Researcher: The target is a RanBP2-type domain-containing protein from Oleiagrimonas, possibly just one domain: MTREPEIYCPACQWHPRGDSRWICARSKGGCGTRWNTFWTGGCCPGCGHHWETTQCLVCKKVSPHVDWYHFPPEEEAQREKAREVTA

The starting nanobody, numbered sequentially along its chain, is: QVQLVESGGGLVQPGGSLRLSCVDSRSHSSYYFKNWYRQAPGKERELVAALPVNGETGYADSVKGRFTISRDNAKNTVYLQMRDLKPEDTAVYYCNLPSPFDPSSSPWGQGTQVTVSS

This is the structural model for those sequences.
Amino acid sequence: MTREPEIYCPACQWHPRGDSRWICARSKGGCGTRWNTFWTGGCCPGCGHHWETTQCLVCKKVSPHVDWYHFPPEEEAQREKAREVTA
Amino acid sequence: QVQLVESGGGLVQPGGSLRLSCVDSRSHSSYYFKNWYRQAPGKERELVAALPVNGETGYADSVKGRFTISRDNAKNTVYLQMRDLKPEDTAVYYCNLPSPFDPSSSPWGQGTQVTVSS
């Protein structure tokens, strides 16, 4: 099975939609580009700036960008391994 | 040490099709994001297509419905299928495989030229 993470806000568990857009804020040295930050893993496609934090569009809390990625717990990883063996 | 090699570009008439390929030289890919960019002369580089880890594919409005991003994990290859090509699609096309867990700059390959002219 896949080991792909689920993406949601670590504070309020909001799941970004495909049409969600963030801004590469000029006030923080960005270029003003609007994009879905989860298309690129936090990298602005306009200027290449890598954003280490991401603000939730619902609860407005700023969290480390990597905290938005939630990998399966160890128990789920073990079930995935068992499926490989038994399948 | 990561090296991305784009290929499949060329000269094509308007309305034509091309399939671009991006080969990742690593033995297997654990990257969760696969992107295609393009840059026309005198213009800024722009994101064209994105195949994210979990969620919908993303496309620039100018290519939506005409371009399709896909992958073949057995070949460590990412594709961009381009249909109904227009002169404004003329650009150098680049792939990029970013990782949020390694925020170092991802190296760019040399790209592959696509030219659409009558």
């Amino acid at each position: 099975m896949t080991r792909e993470p689920e993406i949601y806000c670590p504070a309020c568990q909001w799941h970004p939609r495909g049409d969600s857009r963030w801004i590469c804020a000029r006030s923080k040295g960005g270029c003003g580009t609007r994009w879905n930050t989860f298309w690129t893993g936090g990298c602005c496609p306009g200027c290449g700036h890598h954003w280490e934090t991401t603000q939730c569009l619902v609860c407005k809390k700023v969290s480390p960008h990597v905290d938005w990625y939630h990998f399966p717990p160890e128990e789920e990883a073990q079930r995935e391994k068992a499926r490989e063996v038994t399948a | 040490q990561v090296q991305l090699v784009e290929s499949g570009g060329g000269l094509v008439q308007p309305g034509g099709s091309l399939r671009l390929s991006c080969v990742d030289s690593r033995s297997h890919s654990s990257y969760y994001f696969k992107n295609w960019y393009r840059q026309a002369p005198g213009k800024e580089r722009e994101l064209v297509a994105a195949l994210p880890v979990n969620g919908e594919t993303g496309y620039a409005d100018s290519v939506k419905g005409r371009f399709t991003i896909s992958r073949d994990n057995a070949k460590n290859t990412v594709y961009l299928q381009m249909r109904d090509l227009k002169p404004e699609d003329t650009a150098v096309y680049y792939c990029n495989l970013p990782s949020p867990f390694d925020p170092s700059s991802s190296p760019w390959g040399q790209g592959t030229q696509v030219t659409v002219s009558s």

Where does it sit?

Modeller: It covers target F38, W39, T40 and V66 in helices, and loop residues including P5, G41, P45, H50, Y69 and F71. The structures are computed, and every verdict on binding is a prediction from a modelled interface score, not a measurement.

Researcher: What does the CDR1 trial S30R+Y31R+F33W do?

Modeller: S30 and Y31 have no steady contacts; F33 lies against target F38 through G41 and Y69. Predicted affinity increases, making this the reference. W33 adds a hydrogen bond to the target's F38 backbone, while R30 bonds to its R3 backbone and salt-bridges its E75. These gains may offset R31 approaching the like-charged target R79.

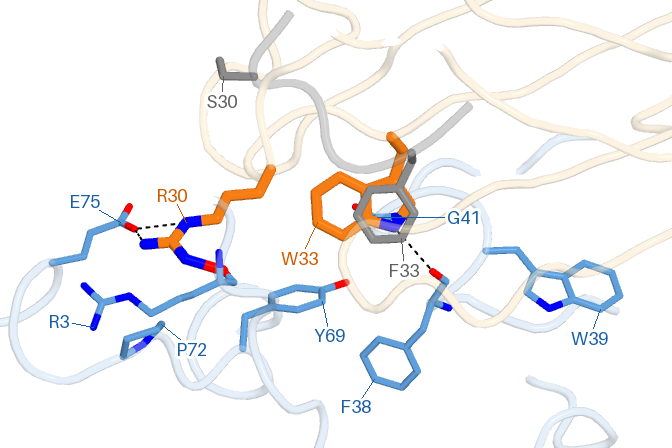
F33W and S30R (old side chains gray, new orange) near target R3, F38, W39 and E75 (blue). Only one of the repeated predictions is pictured each time, with dashes for its possible hydrogen bonds; only those that persist from model to model count as bonds in the text.

Researcher: And P52W+P103Q?

Modeller: P52 in CDR2 grazes target F38 and W39; P103 in CDR3 grazes target H50. The variant comes out far behind in the prediction. W52 reaches target I7, G18, F38 and W39, and Q103 meets H50. The added contact doesn't explain the loss, though removing prolines may loosen the loops.

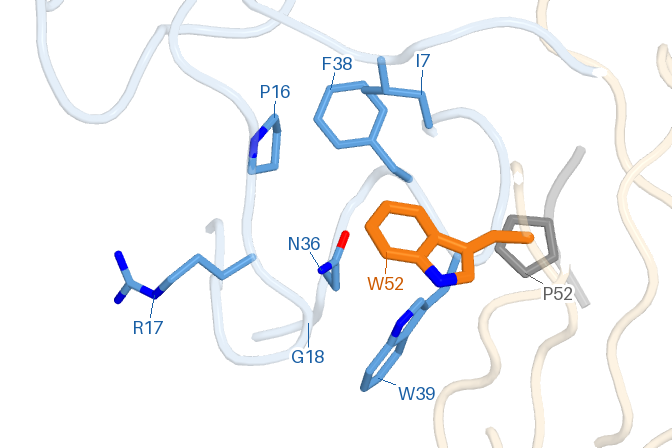
P52W beside target I7, G18, F38 and W39.

Researcher: What about W33I+S106A?

Modeller: W33 holds that backbone bond, while CDR3's S106 has no steady partner. The pair is expected to help and becomes the reference. I33 touches only target W39 and T40, A106 stays free, and binder N54 gains a bond to the target's P5 backbone. A smaller side chain may let neighbouring loops settle.

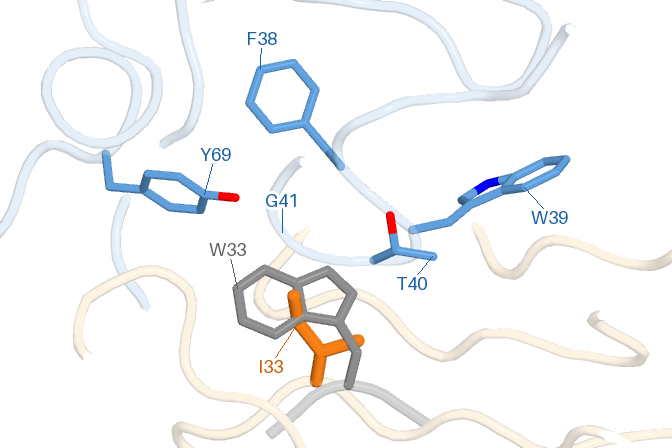
W33I beside target F38, W39, T40 and Y69.

Researcher: How does R30P+G58L+S99H fare?

Modeller: R30 skims target T2 and E4, CDR2's G58 skims target W39, and CDR3's S99 lacks a partner. This is predicted to be strongly deleterious. No reliable pose emerges, so contacts can't explain it; adding proline and removing glycine could strain the backbone.

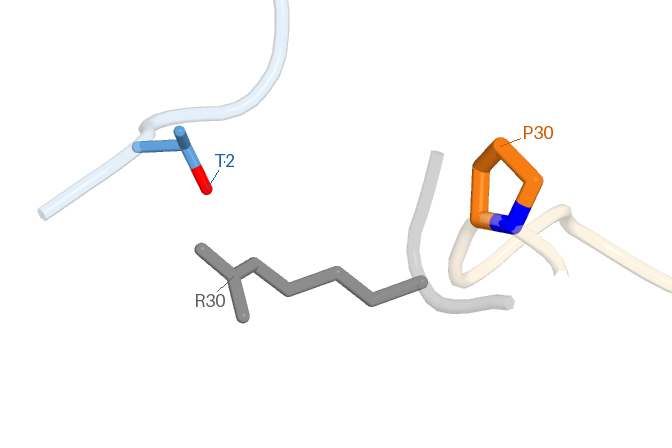
R30P near target T2, overlaid on the reference pose.

Researcher: And R31Q+I33P+G58W?

Modeller: R31 now touches target F71 and salt-bridges its E75; I33 and G58 border its W39. Predicted affinity decreases. Q31 keeps F71 but loses the bridge. P33 and W58 both touch W39, while binder L47 lets go of it. Either loss might contribute.

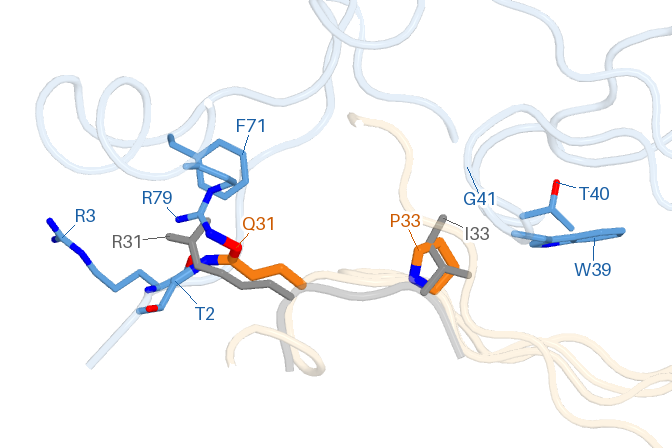
R31Q and I33P near target R3, W39, T40 and F71.

Researcher: What happens with R30Y+R31S+N35T?

Modeller: Besides the two arginines, this replaces CDR1's N35, which hydrogen-bonds to the target's W39 backbone. It is inferior by the score. Y30 hardly reaches target R3, S31 has no steady contact, and T35 only brushes W39. The shorter side chains probably cannot span the old polar contacts.

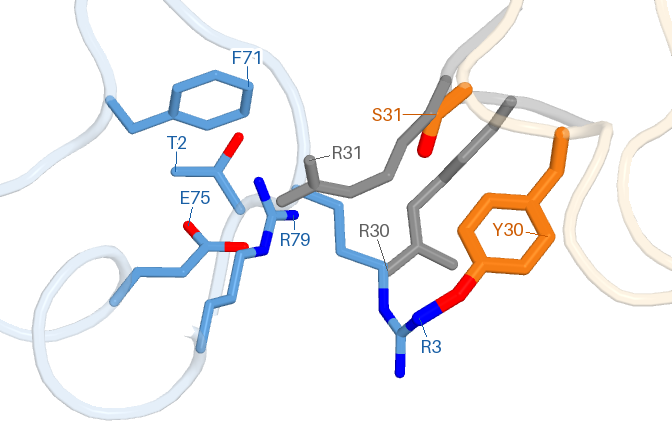
R30Y and R31S near target R3, F71 and E75.

Researcher: How about N35M+V53Y+P103Q?

Modeller: N35 supplies that bond, CDR2's V53 rests on target P5 and Y69, and P103 on target H50. These swaps are expected to hurt badly. Y53 adds target E4 and Q103 keeps H50, but M35 merely touches target T40. Methionine cannot donate asparagine's hydrogen bond, a plausible cost.

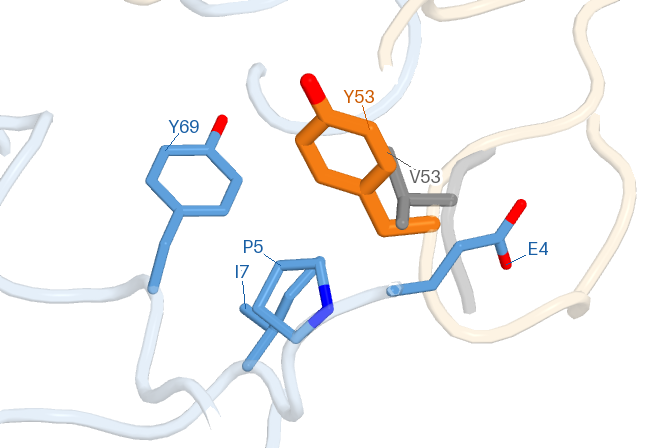
V53Y among target E4, P5, I7 and Y69.

Researcher: And R31Y+P100R?

Modeller: R31 engages target F71 and E75, and CDR3's P100 leans on target Y69. Predicted affinity decreases sharply. The nanobody docks differently, with Y31 at target C43, P45 and G48, and R100 skimming target P5 through I7. Arginine may suit the aromatic patch poorly.

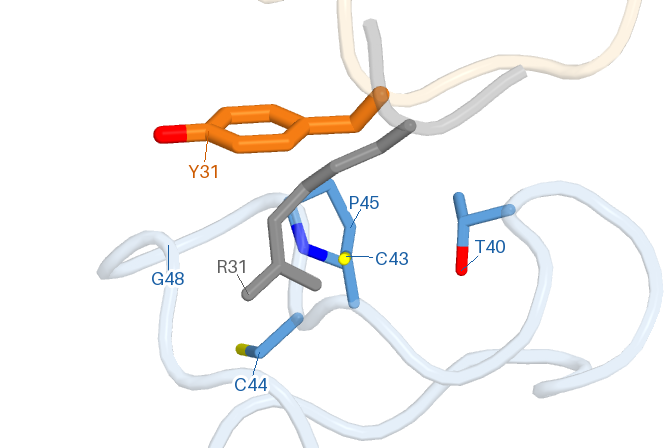
R31Y near target C43, P45 and G48, with the old binder overlaid on the variant's pose.

Researcher: What does P52M+S99N+P100I do?

Modeller: P52 grazes target F38, S99 is free, and P100 touches target Y69. The variant comes out ahead in the prediction and becomes the reference. In a shifted pose, M52 lies against target F38 and W39, and I100 spans target Y69 and F71. N99 remains free. Nonpolar side chains covering aromatic rings likely help, though no swap is isolated.

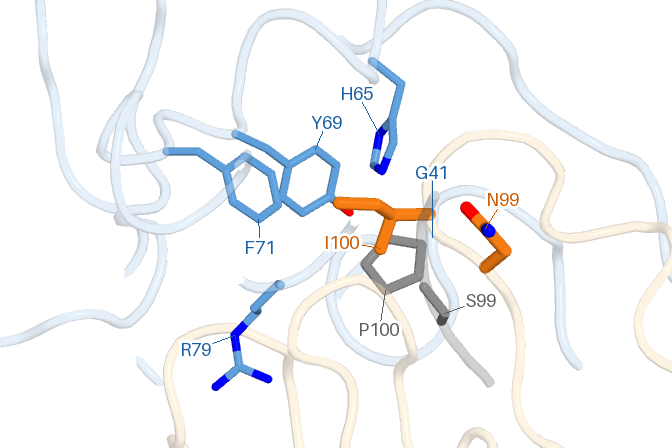
P100I and S99N near target Y69 and F71.

Researcher: And R31L+A50R+P98S?

Modeller: R31 touches target F71, CDR2's A50 sits against target W39, and CDR3's P98 brushes target T40. The set is far inferior by the score. The placement is too uncertain to read contacts, but a long, charged arginine might crowd W39.

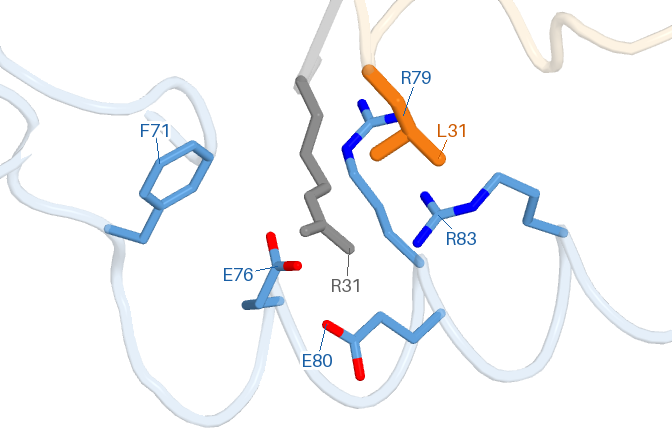
R31L near target F71 and R79, overlaid on the reference pose.

Researcher: What about H28I+S104K+S105N?

Modeller: CDR1's H28 and CDR3's S105 lack steady partners, while S104 touches target H50. This is predicted to be neutral, so the reference stays. K104 keeps H50 and the others remain free, which probably explains the tolerance.

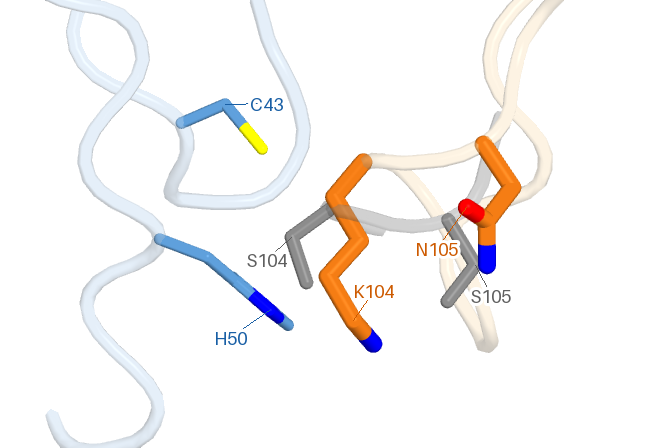
S104K and S105N near target C43 and H50.

Researcher: And S29N+R30D+Y59L?

Modeller: CDR1's S29 is free, R30 rests on target P5, and CDR2's Y59 grazes target W39. Predicted affinity hardly changes, and the reference stands. N29 stays free, D30 skims target R3, and L59 still grazes W39. Tolerating a charge reversal suggests R30 matters little here.

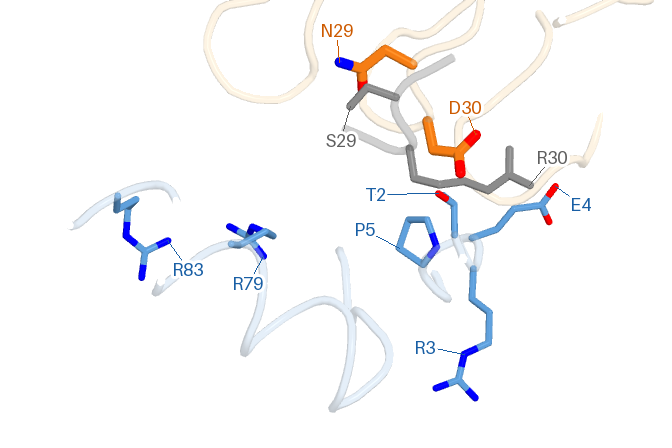
R30D and S29N near target R3, E4 and P5.

Researcher: How does R30M+N35R+A50L fare?

Modeller: R30 touches target P5, while N35 and A50 both engage target W39. The variant falls far behind in the prediction. M30 gains contacts and L50 keeps W39, but R35 loses the hydrogen bond. Binder I33 and L47 leave W39, and framework Y37 leaves target P45, suggesting that bulk pries this region apart.

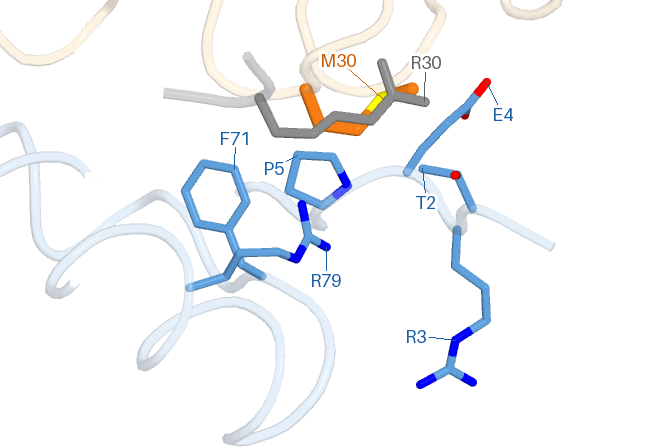
R30M near target T2, E4 and P5.

Researcher: And R30Q+M52I+P98Y?

Modeller: R30 meets target P5, M52 target F38 and W39, and P98 just reaches target T40. This is expected to hurt. Q30 touches target E4 and I52 keeps both rings. Y98 hydrogen-bonds to target H50 and covers its G41 and C43, which binder P103 loses, so tyrosine may be displacing a useful neighbour.

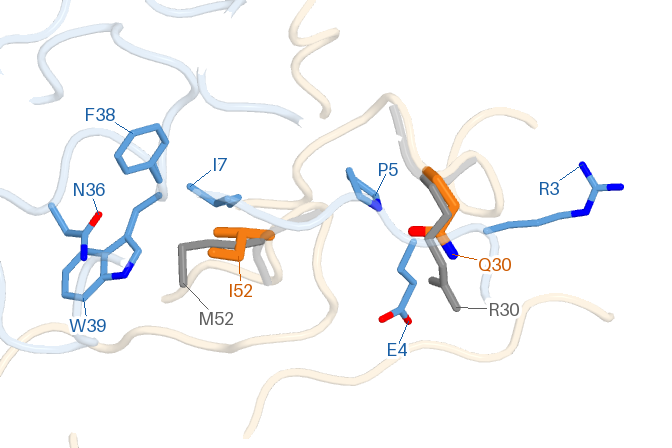
R30Q and M52I near target E4, P5, F38 and W39.

Researcher: What about A50N+G58L+Y59W?

Modeller: A50 sits against target W39, which G58 and Y59 only brush. The combination is predicted to be highly deleterious. N50 bonds to W39's backbone, L58 touches that residue, and W59 is free. Framework Y37 and L47 both lose target P45, perhaps pushed away by the larger side chains.

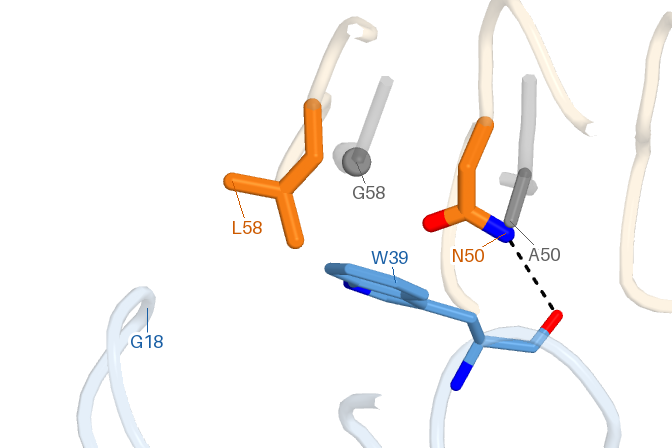
A50N and G58L near target G18 and W39.

Researcher: And S29D+V53R?

Modeller: S29 has no partner; V53 rests on target P5 and Y69. Predicted affinity decreases. D29 stays free, while R53 extends to target F71, which binder I100 and F101 lose. Arginine may be displacing better nonpolar partners.

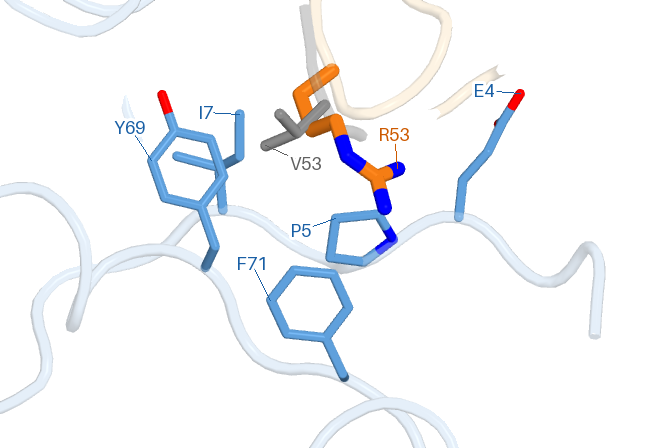
V53R among target P5, Y69 and F71.

Researcher: Which design is best overall?

Modeller: The one carrying S30R+Y31R+F33I+P52M+S99N+P100I+S106A, far ahead of the start in the prediction and with a confidently modelled interface: QVQLVESGGGLVQPGGSLRLSCVDSRSHSRRYIKNWYRQAPGKERELVAALMVNGETGYADSVKGRFTISRDNAKNTVYLQMRDLKPEDTAVYYCNLPNIFDPSSAPWGQGTQVTVSS

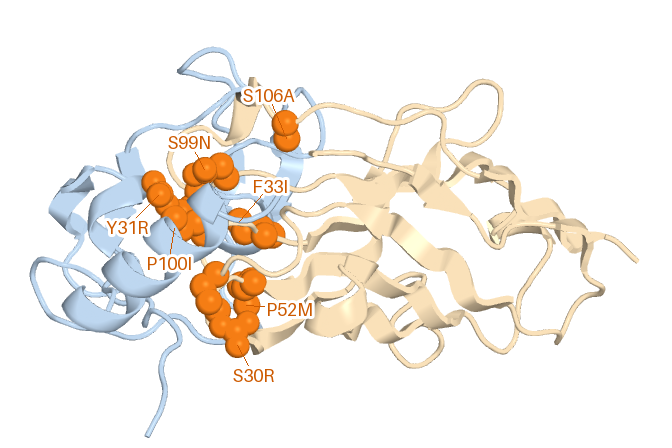
The final complex, target pale blue and binder pale orange, with changed side chains as orange spheres.

Researcher: What does this target want from a binder?

Modeller: The predictions favor nonpolar cover around target W39 from binder I33, L47, A50 and M52, with N35 bonding to its backbone. Framework Y37 and L47 hold target P45. Hydrophobic V53, I100 and F101 share the target's P5, V66, Y69 and F71, with R31 also at F71, while P103 covers its G41, C43 and H50.

Binder positions 28 to 30, 104 and 105 appear more tolerant. The predictions argue against replacing N35, R31 or P103, enlarging A50 or G58, and putting arginine at 53 or 100, although those swaps always come with others. Extra contacts often fail to pay when they displace existing ones.